User: The site is a largely helical face of a Ku C-terminal domain-containing protein from an unclassified Micromonospora, where greasy leucine and methionine side chains lie among charged ones. How does a binder cover the first kind while accommodating the second? Mine is an 89-residue minibinder.

Target: MIVNAGSPYTDRLRDLLVDMLLAAGDTPGAVRVRREEFARHPTAAGYRSLIDTVETAGGDDPAAWALGMLRDRITQQPAYASELVDVLLAVGRDDQAWEEALHHRWWLGGPQWQTLLARRAATHPEEAIQPYRDLVEQAILNSADKRRYRRAVALLPALRAVYQAIGEHAAFGQYLAELRVEHKRRPTFLNPITG

Starting binder: SVDEDEEIVAQLAAFKRAMQEAAANGEIDPEAELEQLERLFANWKARQRRARRQGGGGNRRLRERLARIQPNILIRAALFYLRVIEAAE

Co-folded model of the target and the binder:
């Protein structure tokens, strides 16, 4: 067998199958294809595909079903907390996404935290300060990442904006000074950032 | 239009026979088969758009049957390919 399971080929084939079922007027079949894949692998990408199909077909909102599937899955496979947070963000439940992220913080990756922090900082900037600083320092300490200093530096403009939103510009400058002292053995680290 | 409809039926019959032969031999190139499914479905959609613009000329009953039959053949092919993939897991 030359076909690999879970490949982009499989995703394309499901998309084509759904399109053909919709064109044939079998809207329950199209939704069922998406629901079955979500039940097998409850991912945020699968949720987006499911909601797109339901909206085209005119079906019931699947959000409660999808969130229930994820919460059940997490009891046995806690790494699915990452997908739960992403689905909560997709359905606009930002407060719940934040609380789940704090509860499951070790299962979430840096890119997810950047999204969470950007959304939280828009309404509660004071709550985003320490988690942003944690994210910067975690990026620096990732010794397996050849680009760790570049990734850490890329986070600093957003953190500066959060400090500005709460009127604490001087505190950001002090934070940069603290980072330079703490990581002075890494001489290229803060050269591109001033201020 | 009638000539195009008959050509589509012939193409779908040939595709179905090729599918059955590939399954019997156990030799499937999934990328090539997916590309062919995509082309056949795109061609079907384009023909439906042209037919709607041009009105109801020709045999309306045959066109309506073809509209139902063409997606069903392609749906069965896609389900067959998914079953093959799932069996490899």
């Amino acid at each position: 067998m030359i076909v690999n399971a879970g490949s982009p080929y499989t995703d394309r084939l499901r998309d084509l199958l759904v399109d053909m079922l919709l064109a044939a007027g079998d809207t329950p079949g199209a939704v069922r294809v998406r629901r079955e894949e979500f039940a097998r692998h409850p991912t945020a990408a699968g949720y987006r595909s499911l909601i797109d199909t339901v909206e085209t077909a005119g079906g019931d909102d699947p959000a409660a079903w999808a969130l229930g599937m994820l919460r059940d899955r997490i009891t046995q496979q806690p790494a699915y907390a990452s997908e739960l947070v992403d689905v909560l963000l997709a359905v606009g439940r930002d407060d719940q996404a934040w609380e789940e992220a704090l509860h499951h913080r070790w299962w979430l990756g840096g890119p997810q935290w950047q999204t969470l922090l950007a959304r939280r900082a828009a309404t509660h900037p004071e709550e985003a300060i320490q988690p942003y600083r944690d994210l910067v320092e975690q990026a620096i300490l990732n010794s397996a990442d050849k680009r760790r200093y570049r990734r850490a530096v890329a986070l600093l403009p957003a953190l500066r904006a959060v400090y500005q939103a709460i009127g604490e510009h001087a505190a950001f400058g002090q934070y940069l000074a603290e980072l330079r002292v703490e990581h002075k053995r890494r001489p290229t680290f803060l050269n591109p950032i001033t201020g | 239009s009638v000539d195009e409809d008959e050509e589509i039926v012939a193409q779908l019959a040939a595709f179905k026979r090729a599918m059955q032969e590939a399954a019997a031999n156990g030799e499937i190139d999934p990328e090539a088969e997916l590309e062919q499914l995509e082309r056949l479905f795109a061609n079907w959609k384009a023909r439906q758009r042209r037919a709607r613009r041009q009105g109801g000329g020709g045999n309306r009953r045959l066109r309506e049957r073809l509209a139902r039959i063409q997606p069903n053949i392609l749906i069965r092919a896609a389900l067959f390919y998914l079953r093959v993939i799932e069996a490899a897991e």

Reply: It begins with its second and third helices against that face. Binder Leu34, Phe41, Leu74, Ile75, Ala78 and Leu82 cover a nonpolar strip formed by target Leu13, Leu16, Leu17, Met20 and Leu21, while binder glutamates pair with target Arg12 and Arg40. All structures and binding effects here are model predictions, and experiments might show otherwise.

User: Each round is compared with the current lead, initially the starting binder. Should L34Y/I85L be considered a gain-of-binding variant?

Reply: Yes, it is predicted to gain binding and becomes the lead. On the second helix, Tyr34 keeps leucine's contacts with target Arg12 and Leu13 and also reaches Leu16. On the third, Leu85 settles against target Thr10, which isoleucine only grazed. Binder Glu31 and Glu38 lose their salt bridges to Arg12, so better packing may outweigh that cost, though neither swap can be credited alone.

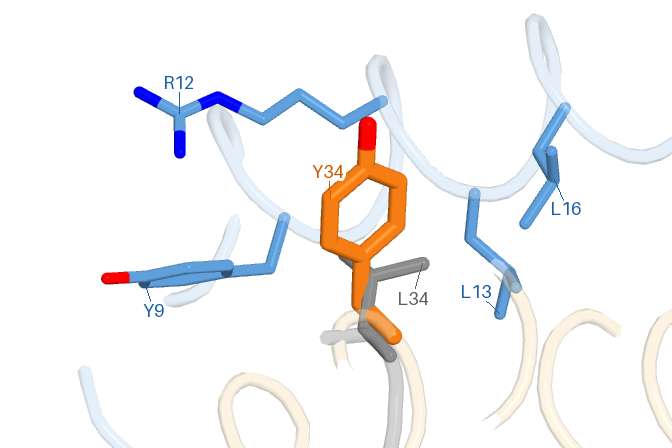
L34Y beside target Arg12, Leu13 and Leu16, with the old side chain gray, the new one orange and target residues blue. Here and below, any dashes link polar atoms that lie close in one sampled model; the text follows the consensus of the predictions, so the two can differ.

User: What is the verdict on E86A/E89P?

Reply: Detrimental, by prediction. Binder Glu86, late in the third helix, pairs with target Arg14 and Arg40, while the terminal Glu89 brushes Thr10 and His41. Neither replacement holds a steady contact, and binder Arg83 loses its salt bridge to target Glu36. This end of the binder seems to lose its footing.

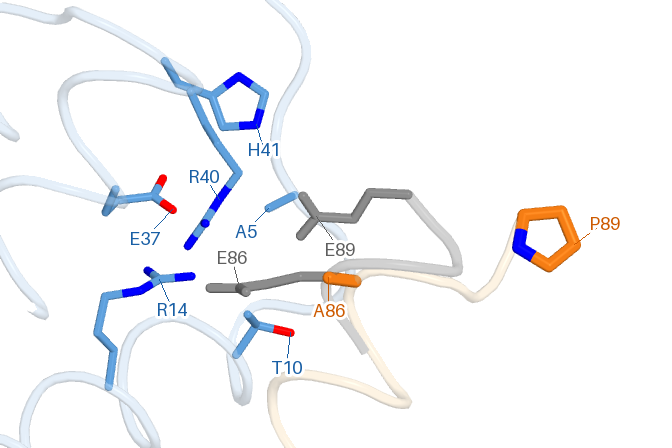
E86A/E89P with target Thr10, Arg14, Arg40 and His41.

User: True or false: with I28V/E31A, the binder no longer binds as well as the current lead.

Reply: False; it is expected to bind about as well, and the lead stays. Shortening the binder's loop residue Ile28 removes a contact with target Met1. Ala31 still touches target Tyr9 but cannot keep glutamate's hydrogen bond to it. These edge contacts appear to contribute little.

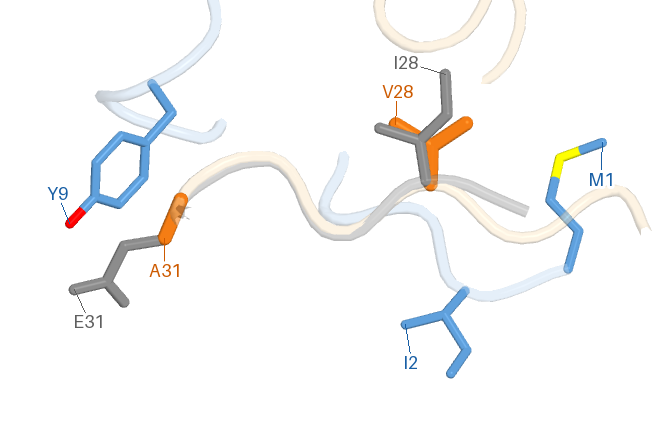
I28V/E31A near target Met1, Ile2 and Tyr9.

User: True or false: A78Y/L85H strengthens binding.

Reply: False; predicted binding gets much weaker, and the model finds no reliable bound arrangement. In the lead, little Ala78 faces target Leu17, and Leu85 meets Thr10. A tyrosine ring may not fit in alanine's space, and histidine makes position 85 more polar, but either swap could be responsible.

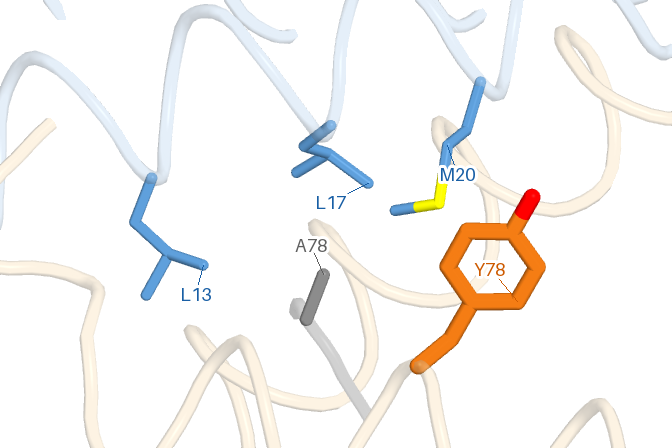
A78Y laid onto the earlier design's pose, with target Leu13, Leu17 and Met20.

User: Is binding worse or better with Y34L/Y81F?

Reply: Better, the model says, and this becomes the lead, with Leu85 retained. The restored Leu34 nestles against target Tyr9, Arg12 and Leu13, and binder Glu31 and Glu38 regain their bridges to Arg12. Phe81 rests on target Leu13, which tyrosine hardly reached, although binder Ala78 slips off Leu17. Dropping the hydroxyl plausibly suits that greasy neighbor, but the gain belongs to the pair.

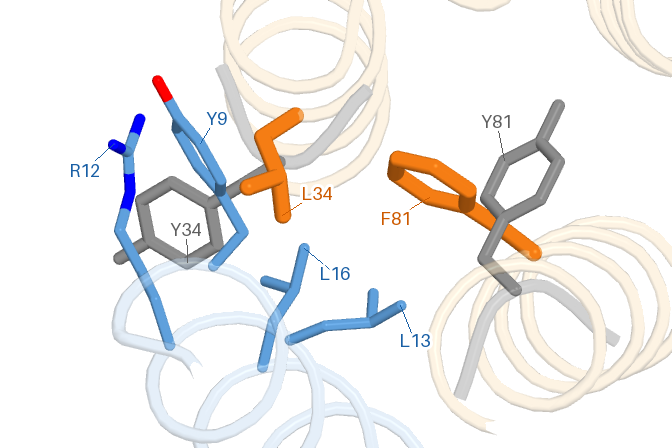
Y34L/Y81F with target Tyr9, Arg12, Leu13 and Leu16.

User: Does L34D/E86R count as a gain-of-binding variant?

Reply: No, it is predicted to lose binding heavily, with no convincing complex. Aspartate puts a charge where binder Leu34 covers target Tyr9 and Leu13. Arginine replaces a glutamate paired with target Arg14 and Arg40, probably turning attraction into repulsion. Either could be costly.

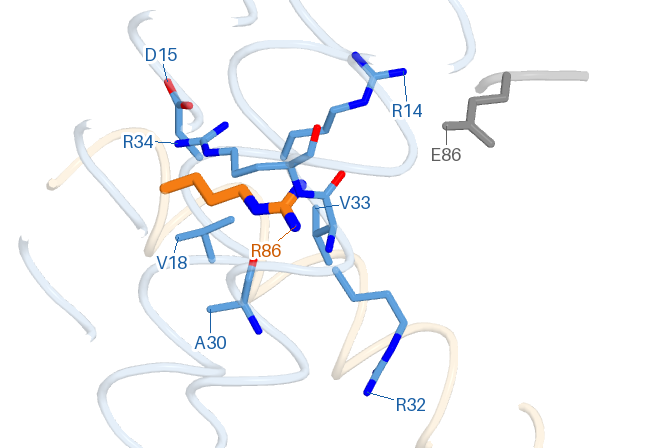
E86R laid onto the earlier design's pose, with target residues including Arg14, Asp15 and Arg34.

User: Your verdict on L74I/F81N?

Reply: Strongly detrimental in the prediction. Ile74 touches target Met20 as leucine did, but Asn81 scarcely reaches Leu13. The binder also loses contacts from Glu31 to target Arg12, Leu85 to Tyr9 and Glu89 to Thr10. A short polar amide is probably poor cover for Leu13, though isoleucine may share the blame.

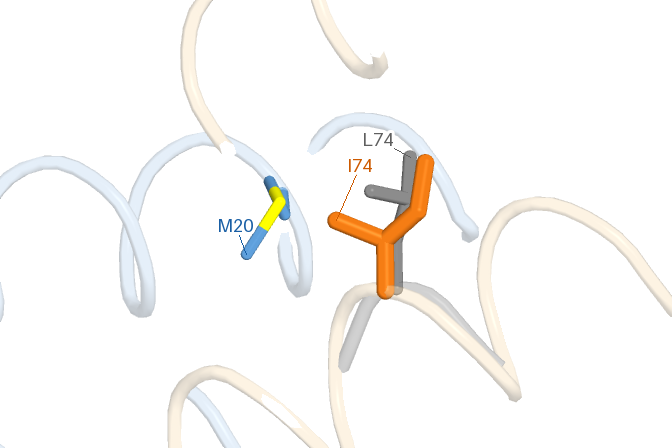
L74I beside target Met20.

User: True or false: with F41L/L79H, binding falls short of the current lead's.

Reply: True, it is modelled to bind less well. Binder Phe41, on the second helix, spans target Leu16, Asp19, Met20 and Ala23; leucine reaches only Leu16 and Met20. Binder Trp44 also lets go of Ala23. His79 keeps leucine's contact with target Leu17 but is more polar. Reduced nonpolar coverage is a likely cause.

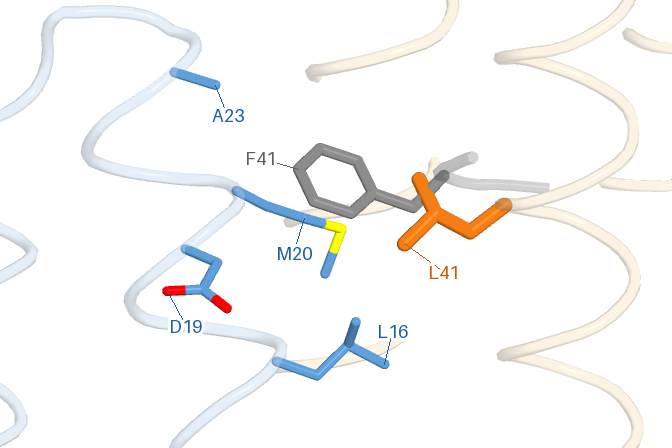
F41L with target Leu16, Asp19, Met20 and Ala23.

User: True or false: L74T/L82F improves binding.

Reply: False; expected binding drops sharply, and no dependable placement emerges. Binder Leu74 lies against target Met20, and Leu82 against Leu13 and Arg14. Threonine offers less greasy surface, while phenylalanine may be too bulky for leucine's slot. Their separate effects are unknown.

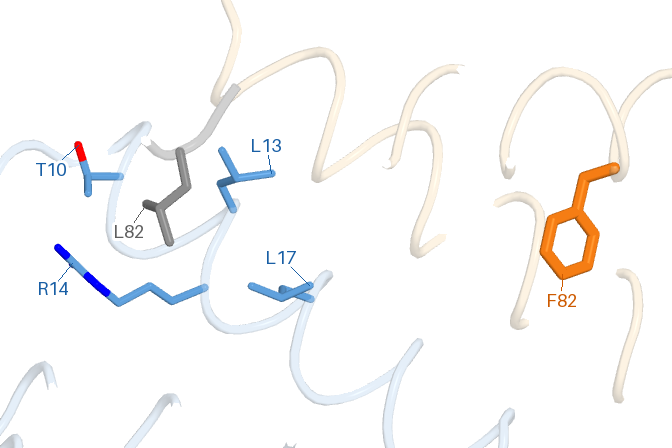
L82F laid onto the earlier design's pose, with target Leu13, Arg14 and Leu17.

User: Worse or better with L34W/E38V?

Reply: Far worse, by prediction, and the model cannot settle on a complex. Valine cannot reproduce binder Glu38's salt bridge to target Arg12, and tryptophan may crowd Tyr9 and Leu13. Since an earlier lead carried Tyr34 and lacked that bridge, the trouble may be tryptophan's greater bulk, valine's poor fit in a helix, or both.

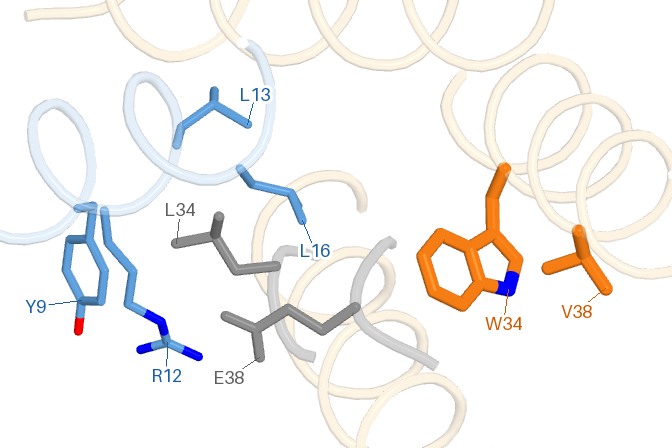
L34W/E38V laid onto the earlier design's pose, with target Tyr9, Arg12, Leu13 and Leu16.

User: Should R83L/E89F be considered a gain-of-binding variant?

Reply: No, it loses binding in the model. Binder Arg83 forms a salt bridge with target Glu36, and Glu89 hydrogen-bonds to Thr10. Neither greasy replacement finds a lasting partner. Binder Leu37 and Ala78 pick up contacts with target Met20 and Leu17, but these apparently do not compensate.

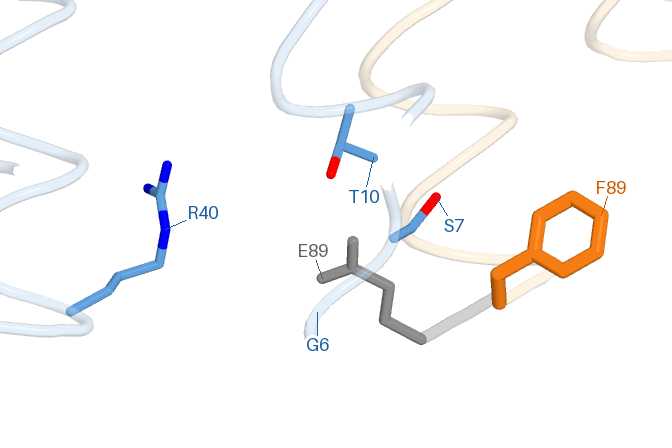
E89F near target Gly6, Ser7, Thr10 and Arg40.

User: And the verdict on E31Q/L74I?

Reply: Predicted to be detrimental. Gln31 stays against target Tyr9, but the salt bridge to Arg12 becomes a hydrogen bond. Ile74 still meets target Met20. The lost charge might matter, yet Ala31 was tolerated in an earlier lead, so isoleucine's branched shape is also a suspect. The contacts do not settle it.

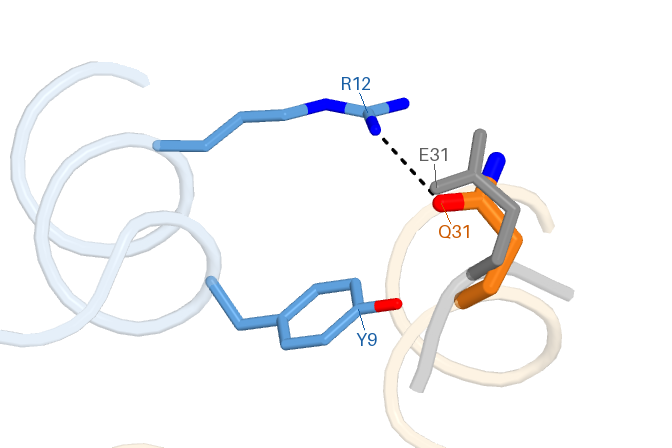
E31Q beside target Tyr9 and Arg12.

User: True or false: with R60S/P71L, the binder no longer matches the current lead.

Reply: False; it is predicted to bind better, and both swaps carry forward. On the third helix, Pro71 only skimmed target Ala24, whereas Leu71 covers Met20, Ala23 and Ala24, as binder Trp44 loosens from Ala23. Leucine also suits a helix better than proline. Position 60 has no steady target contact either way, so Leu71 is the likelier contributor, though it is not tested alone.

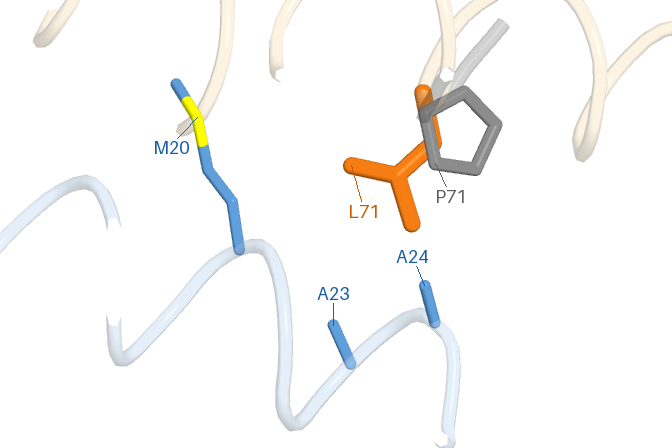
P71L with target Met20, Ala23 and Ala24.

User: True or false: F81L/L85V strengthens binding.

Reply: False; computed binding is essentially unchanged, so the lead stands. Leu81 covers target Leu13 as phenylalanine did, and Val85 keeps Thr10 while losing Tyr9. These binder positions seem to accept smaller side chains that remain nonpolar.

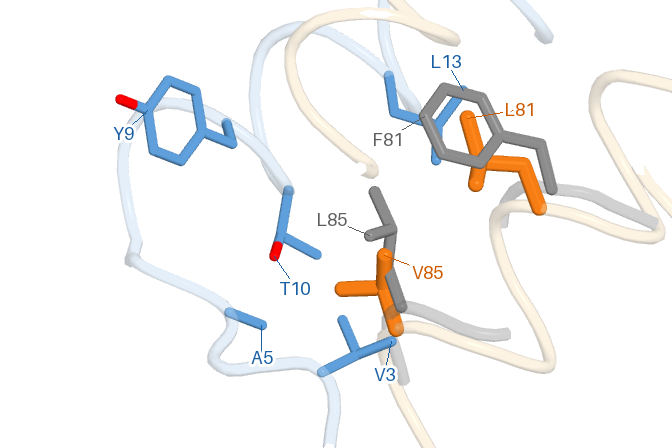
F81L/L85V with target Tyr9, Thr10 and Leu13.

User: Is binding worse or better with W44S/A78Y?

Reply: Much worse, according to the model. Binder Trp44 only grazes target Ala23, and serine makes no steady contact. Tyr78 touches Leu13 as well as Leu17, so lost contacts hardly explain the drop. Both variants with Tyr78 fare badly, which suggests crowding between the helices, though removing tryptophan could also unsettle the binder's fold.

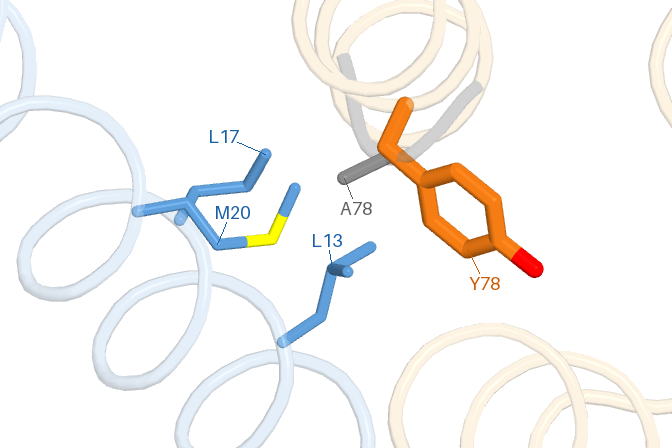
A78Y against target Leu13, Leu17 and Met20.

User: Is L71A/L74Y a gain-of-binding variant?

Reply: No, a loss is predicted. Ala71 keeps target Ala23 and Ala24 but cannot reach Met20, which Tyr74 still touches. Nearby packing shifts: binder Leu37 and Trp44 gain contacts, while Phe41 leaves target Ala23 and Leu82 leaves Arg14. The original leucines probably fit around Met20 more closely.

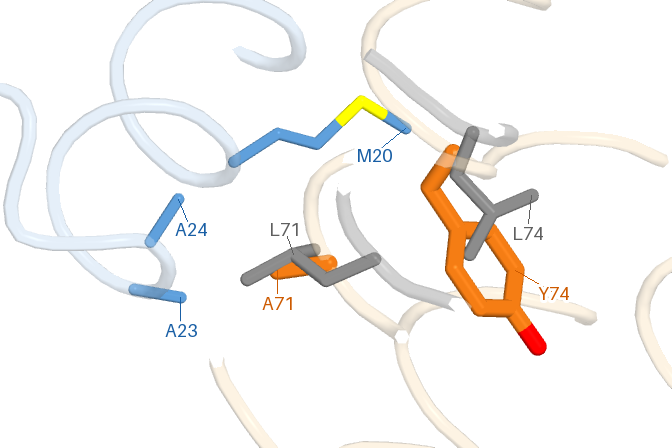
L71A/L74Y with target Met20, Ala23 and Ala24.

User: Verdict on E86M/E89N?

Reply: Neutral in the prediction, so the lead is kept. Met86 still lies along target Arg40, giving up the salt bridge to Arg14 but also escaping the like charge of Glu37. Asn89 trades polar bonds to target Thr10 and Arg40 for contact with Ala5. These binder charges therefore look dispensable if the replacements still touch the target, as alanine and proline did not.

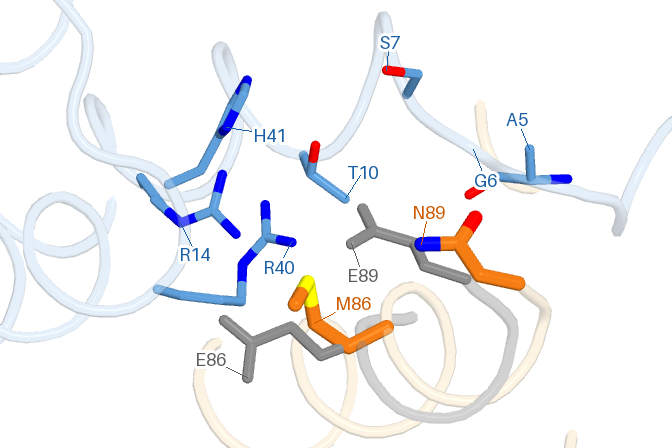
E86M/E89N near target Ala5, Thr10, Arg14 and Arg40.

User: Which design comes out best overall?

Reply: The lead from the R60S/P71L round, which differs from the start by R60S/P71L/Y81F/I85L. Its predicted binding is far better than the starting binder's, and its interface is modelled with confidence.

Final binder: SVDEDEEIVAQLAAFKRAMQEAAANGEIDPEAELEQLERLFANWKARQRRARRQGGGGNSRLRERLARIQLNILIRAALFFLRVLEAAE

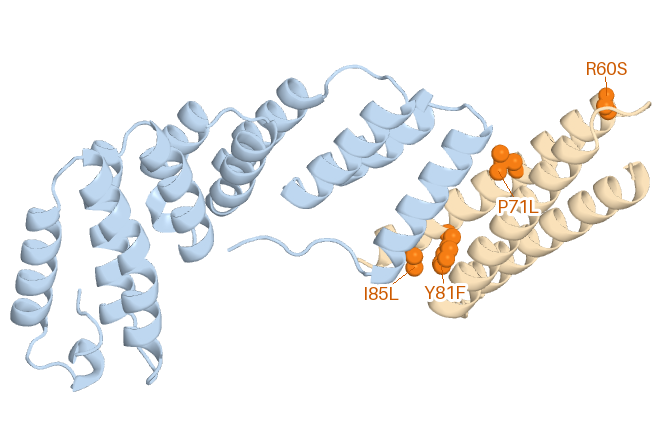
The final complex, with the target pale blue, the binder pale orange and side chains that differ from the start as orange spheres.

User: So what does this target want from a binder?

Reply: The predictions favor close nonpolar cover along the target helix from Tyr9 to Ala24. On the binder's second helix, that means Leu34 over target Tyr9 and Leu13, and broad Phe41 across Leu16 to Ala23. On the third, it means Leu71, Leu74 and Ile75 around target Met20, small Ala78 opposite Leu17, Phe or Leu at 81 with Leu82 over Leu13, and Leu or Val at 85 beside Thr10.

At the rim, the best design pairs binder Glu38 with target Arg12 and binder Arg83 with target Glu36, while the charges at binder positions 31, 86 and 89 appear negotiable.

Because the swaps come in pairs, the warnings are inferences. The predictions argue against polar or charged side chains at binder positions 34, 74, 81 and 85, bulky rings at 78 and 82, tryptophan at 34, a positive charge at 86, and replacements near the binder's end that leave it out of touch with the target.